The target is RelE, the toxin of a bacterial toxin–antitoxin addiction module. The site in question spans strands, helices and adjoining loops, and mixes charged and hydrophobic side chains.

Target sequence: MSWKWCFTEKSENQFRKLDKAIRKRVINKLDLWCKSEKPLNFAESLVNSELGSYRFRVGDWRIIIDVEEEMIVILSVGHRREIYK

Starting antibody Fv: VH: QVQLVQSGAEVKKPGASVKVSCKASGYTFIRYRRHWVRQAPGQGLEWMGYIGLEDGKTNYHQNFKDRVTMTRDTSISTAYMELSRLRSDDTAVYYCARSYPSYYFQNSLDPWGQGTTVTVSS VL: DIVMSQSPSSLSASVGDRVTITCKSSQSLLDDFNGKNGLAWYQQKPGKSPKLLIYWASTRFSGVPDRFSGSGSGTDFTLTISSLQPEDFATYYCQQMSDSVTFGQGTKLEIK

Predicted structure:
Amino acid sequence: MSWKWCFTEKSENQFRKLDKAIRKRVINKLDLWCKSEKPLNFAESLVNSELGSYRFRVGDWRIIIDVEEEMIVILSVGHRREIYK
Amino acid sequence: QVQLVQSGAEVKKPGASVKVSCKASGYTFIRYRRHWVRQAPGQGLEWMGYIGLEDGKTNYHQNFKDRVTMTRDTSISTAYMELSRLRSDDTAVYYCARSYPSYYFQNSLDPWGQGTTVTVSS
Amino acid sequence: DIVMSQSPSSLSASVGDRVTITCKSSQSLLDDFNGKNGLAWYQQKPGKSPKLLIYWASTRFSGVPDRFSGSGSGTDFTLTISSLQPEDFATYYCQQMSDSVTFGQGTKLEIK
């Protein structure tokens, strides 16, 4: 199995606004998780949420995703205090 | 498991139009892009453009933008490419292929359709 | 367009040989958005559609044998096949992965 990740237009725009160091940390984590046979083991399920199906954490940052086949689709990226708005 | 199945071979005269279909079977994720790439006999791959299945947005290569129209019908997971004002040098195999939704450097193409041979002759 | 130049245009090799194909782009493919080089490699056999081998310059696609590897950064990229098998004789293409896709002209790998 080979997992991949991608951004949507919205999440790409959010990601571009992050500091370079945070962007690198997030990309490195996504790559690491996708090398796993079960990358969703590193995520939390979001129960009854319109935001998305799962959430990853990188420090104070949250990555909201959906899953399509073996693809992690990044729906939004934000600071833990702001992602719920 | 995901397959792209294209419509059958076409023989056309110069000046005509051709419309090739590309239907996804298996999983259908409407955020994917559908690209069209052609290959003339004995030649390399030539990118024509893409359409986003969800938003219908197109991006055509400059060489084709005056003659190509890409459309989709999300209800049957099908993309279409129509090339008008055909000439003999449009004789080629036309492929569709899928890529991920991104604005930058994520357009790797998998899977590809089986190809549709279009022959333009007088 | 970003121009993609492959070399050689063709080569002959024997089963078991190590083969290197190069691809050069007219501008850097390093994407500061994701820190990856936006380059893919494809294999195409006669009468068949292309198959994705490598994306992001060095990431093997699912099911691709480990004898295939990609390397390089910026403008200079390499596909290596460490020990040729009979099924590896094909034409290979590089592709830059931007929203305005271009392909290299192809490298035909023939049996010696």

Every structure here is modeled, and every verdict on binding is a prediction from that model, not a measurement. Antibody residues carry HC (heavy chain) or LC (light chain) and are numbered sequentially along each chain; residues without a prefix belong to the target. Each round modifies the incumbent, the best design so far, and is compared with it.

What do HC Tyr103→Pro, LC Asp32→Tyr and LC Phe61→Glu do to the starting design? Together they are predicted to be advantageous, and the variant becomes the incumbent. LC Glu61 forms a salt bridge with Lys4, which phenylalanine only grazes. HC Pro103 gives up most of the contact with Glu12, and LC position 32 stays unengaged. Elsewhere, HC Ser102 gains a backbone-to-backbone hydrogen bond with Phe7, and LC Asn34 settles against Ile27. The charge pairing plausibly helps, but no single replacement can take the credit.

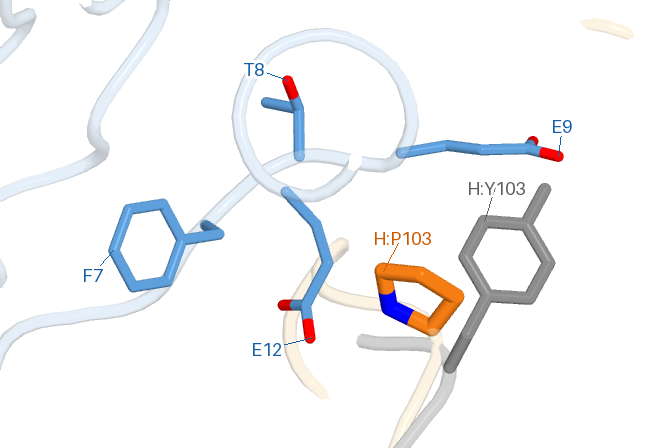
HC Tyr103→Pro, old side chain gray and new orange, with target Phe7, Thr8, Glu9 and Glu12 in blue. Throughout, dashed lines are the polar contacts of just the one model drawn; the text goes by what most predictions agree on, which may be fewer bonds.

How do HC Arg98→Gln, HC Pro103→Tyr and LC Tyr55→Val fare? They are predicted to be damaging. Neutral glutamine drops the salt bridge to Glu69, valine loses the ring's contact with Lys4, and HC Tyr103 finds no lasting partner. The antibody shifts, breaking the backbone bond to Phe7.

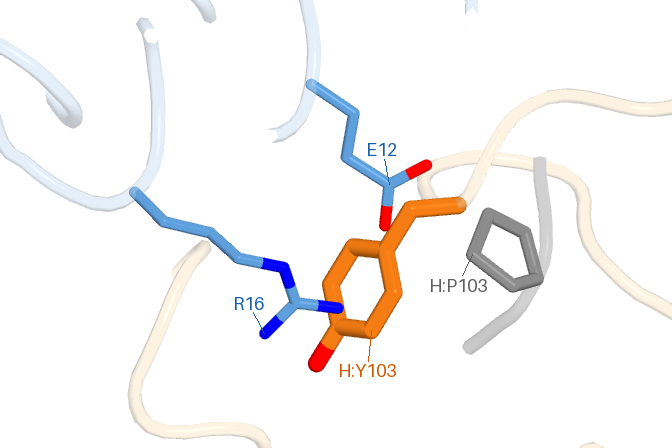
HC Pro103→Tyr near Glu12 and Arg16, with the old binder overlaid on the new pose.

What if HC Pro103→Tyr comes with LC Phe33→Ile and LC Glu61→Trp? This is also predicted to be damaging. HC Tyr103 makes a backbone hydrogen bond to Glu12, and LC Ile33 adds Phe15 to its contacts with Arg16 and Arg23. However, tryptophan lies against Lys4 without pairing its charge, and LC Asn34 leaves Ile27; these losses may outweigh the gains.

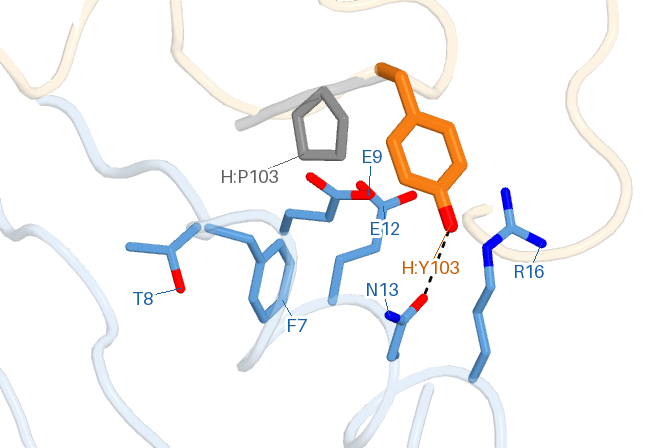
HC Pro103→Tyr with Glu9, Glu12, Asn13 and Arg16.

What follows from HC Arg31→Tyr, HC Pro103→Tyr and HC Gln106→Pro? The prediction is a damaging change. HC Tyr31 trades a salt bridge with Asp66 for a hydrogen bond and spreads over Thr8, Glu68, Val73 and Leu75, while the other two replacements make little or no contact. The antibody moves, separating HC Arg98 from Glu69 and breaking the bonds from HC Ser102 to Phe7 and Glu12.

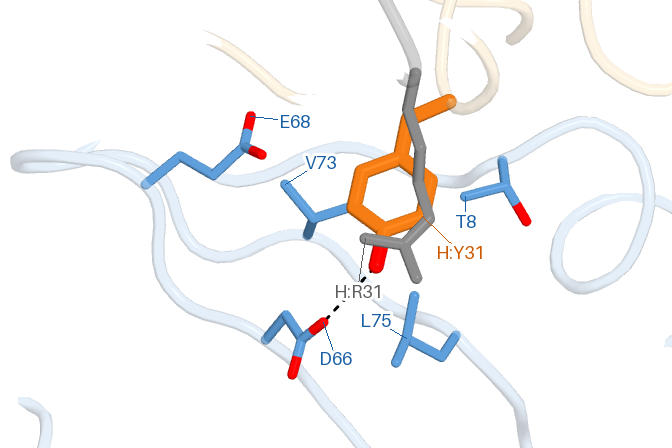
HC Arg31→Tyr among Thr8, Asp66, Glu68, Val73 and Leu75.

How about HC Phe29→Val, HC Tyr100→Phe and LC Ser62→Glu? The set is predicted to be severely damaging. In the incumbent, HC Phe29 rests on Glu68, HC Tyr100 covers Cys6 and Met71, and LC Ser62 brushes Ser2. The variant cannot be placed reliably on the target, so its contacts offer no explanation.

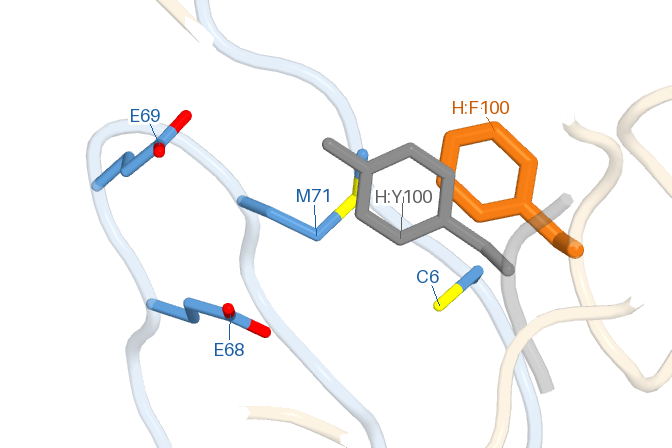
HC Tyr100→Phe near Cys6, Glu68, Glu69 and Met71.

Where do HC Arg31→Phe, HC Arg98→Tyr and HC Pro101→Leu lead? They are predicted to be highly damaging, and the binding geometry is uncertain. Both arginines form salt bridges, to Asp66 and Glu69 respectively, that neutral rings cannot reproduce. The proline lying against Cys6 and Thr8 goes too.

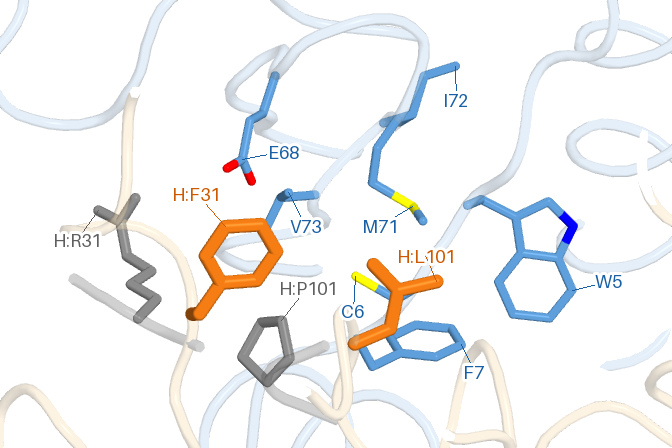
HC Pro101→Leu and HC Arg31→Phe, overlaid on the earlier pose, with Cys6, Phe7, Glu68 and Val73.

What would you expect of HC Pro101→Ala, HC Tyr104→Lys and HC Gln106→Arg? This round is predicted to be severely damaging. The proline contacts Cys6 and Thr8, the tyrosine leans on Glu12, and the glutamine skims Trp5 and Cys6. With no trustworthy model of the new complex, the cause stays open.

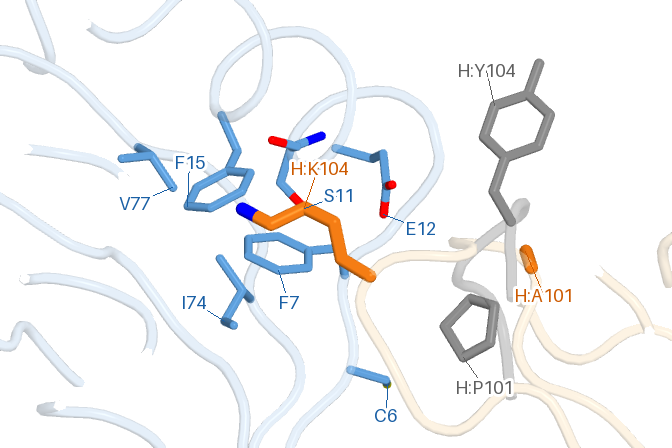
HC Pro101→Ala and HC Tyr104→Lys, overlaid on the earlier pose, with Cys6, Phe7, Glu12 and Phe15.

What does HC Arg31→Tyr, in CDR-H1, do alone? It is predicted to be damaging. The ring again covers Thr8, Glu68, Val73 and Leu75 and hydrogen-bonds to Asp66, and the antibody again shifts, losing the same links to Glu69, Phe7 and Glu12. Broader packing apparently does not repay the lost salt bridge and displaced neighbors.

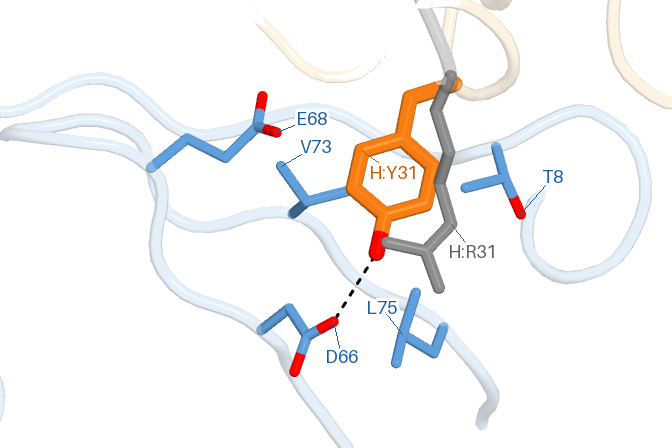
HC Arg31→Tyr beside Thr8, Asp66, Glu68, Val73 and Leu75.

What comes of HC Tyr100→Trp, HC Ser102→Ala and LC Ser62→Asp? The combination is predicted to be highly damaging. It enlarges the ring that rests on Cys6 and Met71, removes the hydroxyl bonded to Glu12, and adds a charge where serine brushes Ser2. The new complex is too uncertain to show which matters.

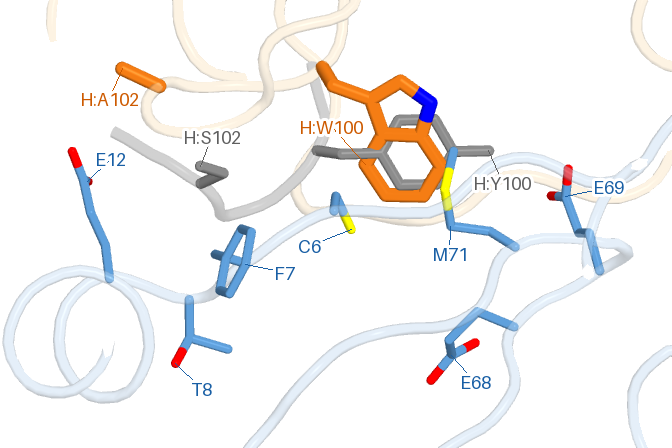
HC Tyr100→Trp and HC Ser102→Ala near Cys6, Phe7, Glu12 and Met71.

And HC Arg31→Val by itself? It is predicted to be severely damaging, leaving no dependable placement. Valine can offer Asp66 neither a charge nor a side-chain hydrogen bond, which may be why it fares worse than tyrosine.

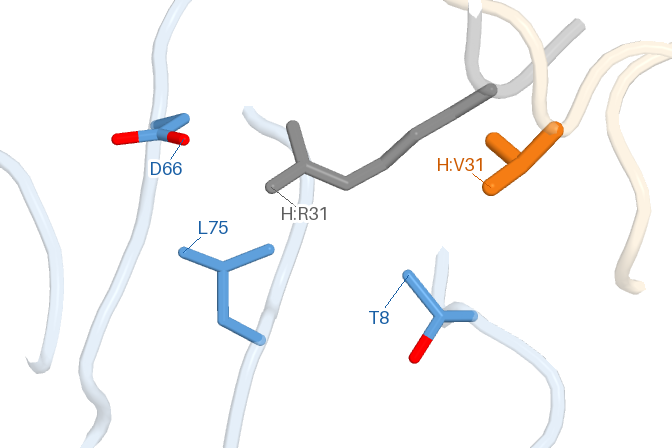
HC Arg31→Val with Thr8, Asp66 and Leu75.

How does the design respond to HC Tyr32→Trp, HC Ser102→Glu and LC Asn34→Leu? These replacements are predicted to be damaging. Tryptophan exchanges a hydrogen bond with Glu68 for contact with Met71, and leucine reaches Phe15 as well as Ile27. HC Glu102 loses serine's bonds to Phe7 and Glu12, perhaps because a longer, acidic side chain sits poorly beside that target glutamate.

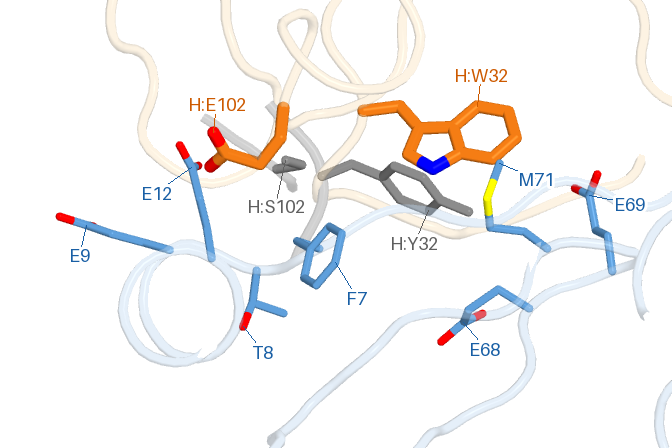
HC Ser102→Glu and HC Tyr32→Trp with Phe7, Glu12, Glu68 and Met71.

What happens with HC Arg31→Thr, HC Ser102→Arg and LC Phe33→Val? The round is predicted to be highly damaging. It removes the charge paired with Asp66, the serine bonded to Phe7 and Glu12, and the ring against Arg16 and Arg23. No reliable arrangement emerges to reveal what the newcomers do.

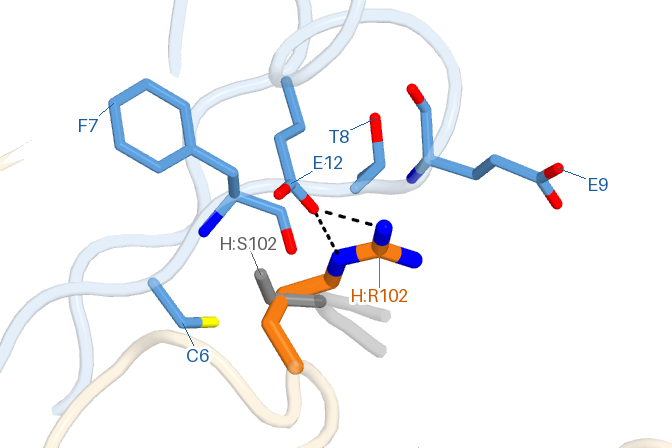
HC Ser102→Arg near Cys6, Phe7, Thr8, Glu9 and Glu12.

Where do HC Arg33→Tyr, HC Glu54→Asp and HC Pro101→Gly take the design? They are predicted to be advantageous, and all three pass into the new incumbent. HC positions 33 and 54 have no lasting target contact before or after. Glycine only skims Cys6 and Phe7 where proline presses on Cys6 and Thr8, and HC Arg98 loses its bridge to Glu69. The contacts do not explain the gain; a freer CDR-H3 backbone is one possibility.

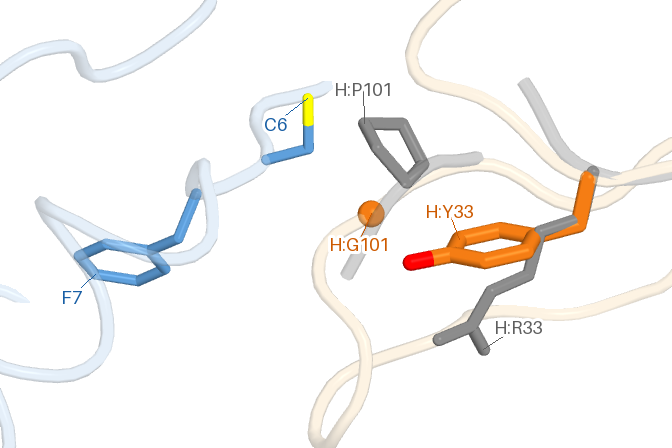
HC Pro101→Gly and HC Arg33→Tyr with Cys6 and Phe7, the old binder overlaid on the new pose.

What about HC Ser102→Asn alone? It is predicted to be severely damaging. Asparagine still hydrogen-bonds to Glu12, but the backbone bond to Phe7 disappears and HC Tyr100 leaves Cys6. The larger side chain may push CDR-H3 off this strand.

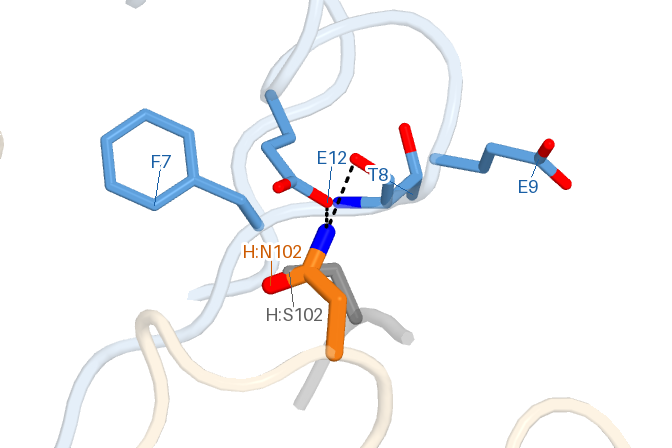
HC Ser102→Asn with Phe7, Thr8, Glu9 and Glu12.

How does HC Gly101→Asn fare next door? It too is predicted to be severely damaging. Asparagine turns glycine's faint contacts into packing against Cys6 and a hydrogen bond to the backbone of Phe7. Those additions cannot account for the result, though strain in the loop might.

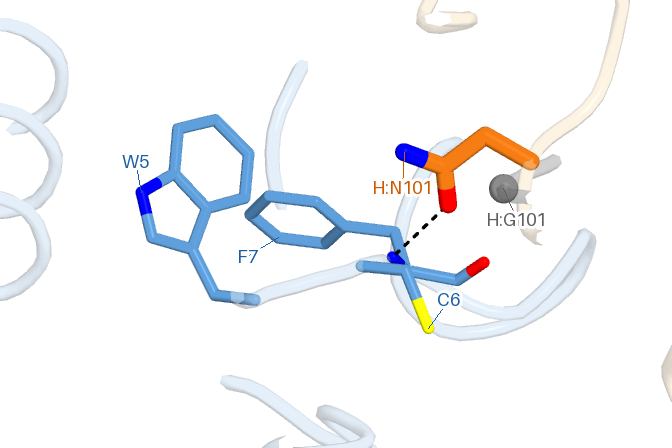
HC Gly101→Asn beside Trp5, Cys6 and Phe7.

What do HC Ile30→Thr, HC Gly101→Ala and HC Tyr104→Lys bring? They are predicted to be tolerated, with essentially no change, so the incumbent stays. HC position 30 remains unengaged, alanine meets Thr8, and lysine keeps little of tyrosine's contact with Glu12. Meanwhile Glu68 loses HC Phe29 but gains hydrogen bonds from HC Thr28 and HC Tyr32, so gains and losses may cancel.

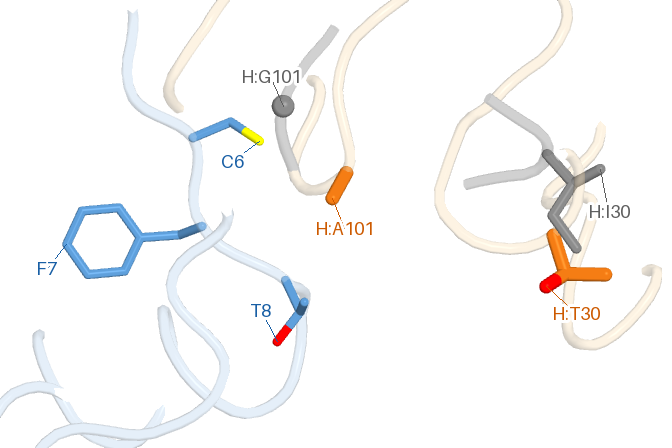
HC Gly101→Ala and HC Ile30→Thr with Cys6, Phe7 and Thr8.

What is the effect of HC Arg31→Val, HC Phe105→Lys and LC Trp56→Met? It is predicted to be highly damaging. Valine keeps contact with Val73 but loses arginine's salt bridge, which in this incumbent goes to Glu68. Lysine abandons phenylalanine's packing against Phe7, Glu12 and Phe15, while methionine still meets Trp5. Either heavy-chain loss could contribute.

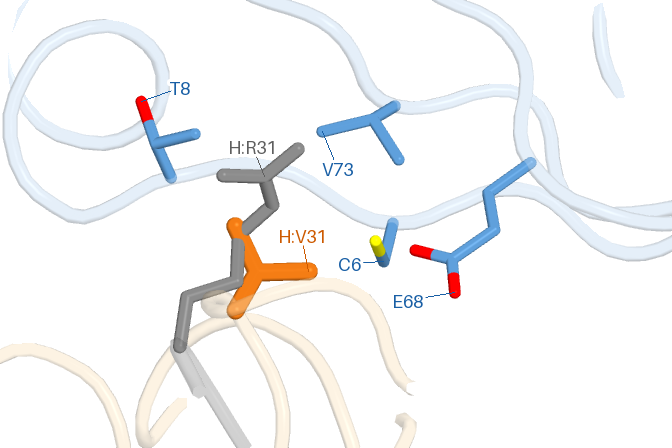
HC Arg31→Val near Cys6, Thr8, Glu68 and Val73.

What does HC Ser102→Gly do on its own? It is predicted to be advantageous, and the variant becomes the incumbent. Glycine gives up serine's bonds to Phe7 and Glu12, only grazing those residues, Thr8 and Glu9. Elsewhere, HC Thr28 and HC Tyr32 hydrogen-bond to Glu68 as HC Phe29 leaves it. A second glycine may let the loop relax and its neighbors settle more favorably.

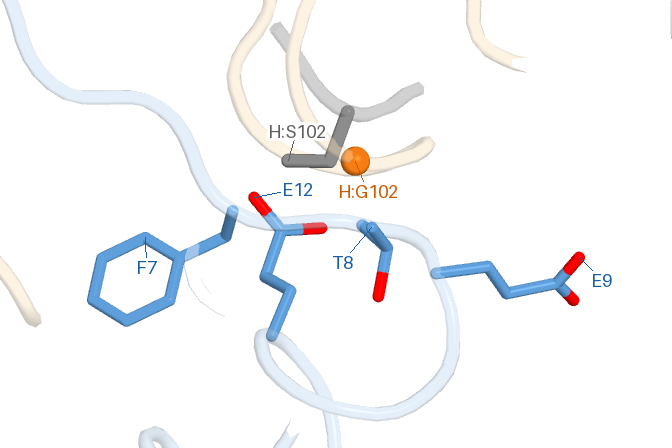
HC Ser102→Gly with Phe7, Thr8, Glu9 and Glu12.

This last incumbent is the best design overall and is predicted to bind far better than the start, with a confidently modeled interface. It carries HC Arg33→Tyr, HC Glu54→Asp, HC Pro101→Gly, HC Ser102→Gly, HC Tyr103→Pro, LC Asp32→Tyr and LC Phe61→Glu.

Final antibody Fv: VH: QVQLVQSGAEVKKPGASVKVSCKASGYTFIRYYRHWVRQAPGQGLEWMGYIGLDDGKTNYHQNFKDRVTMTRDTSISTAYMELSRLRSDDTAVYYCARSYGGPYFQNSLDPWGQGTTVTVSS VL: DIVMSQSPSSLSASVGDRVTITCKSSQSLLDYFNGKNGLAWYQQKPGKSPKLLIYWASTRESGVPDRFSGSGSGTDFTLTISSLQPEDFATYYCQQMSDSVTFGQGTKLEIK

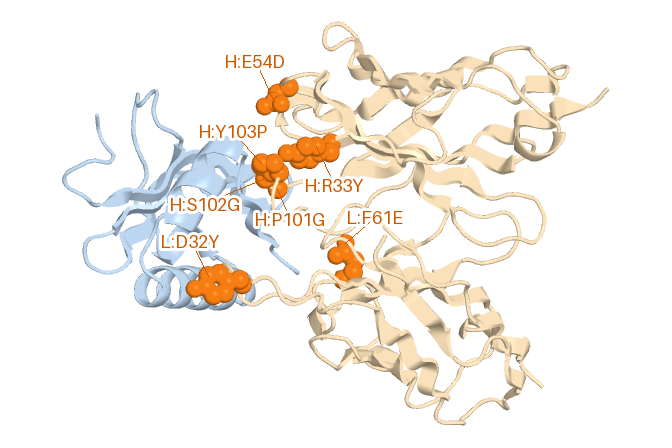
The final complex, target pale blue and binder pale orange, with side chains that differ from the start as orange spheres.

What, then, does RelE want from a binder? The predictions favor matched charges: HC Arg31 for Asp66, LC Glu61 and HC Asp110 for Lys4, and LC Lys36 for Asp31, with the hydroxyls of HC Thr28 and HC Tyr32 serving Glu68. The favored design also keeps aromatic rings at HC Tyr100 over Cys6 and Met71, HC Tyr104 and HC Phe105 by Glu12, LC Phe33 against Arg16 and Arg23, and LC Trp56 on Trp5, although none is tested alone and HC Tyr104 is dispensable in one combination.

At HC positions 101 to 103, the predictions favor a compact Gly-Gly-Pro stretch. They argue against asparagine at HC 101 or HC 102 and against trading HC Arg31 for tyrosine or valine, even where the new side chain makes extra contacts.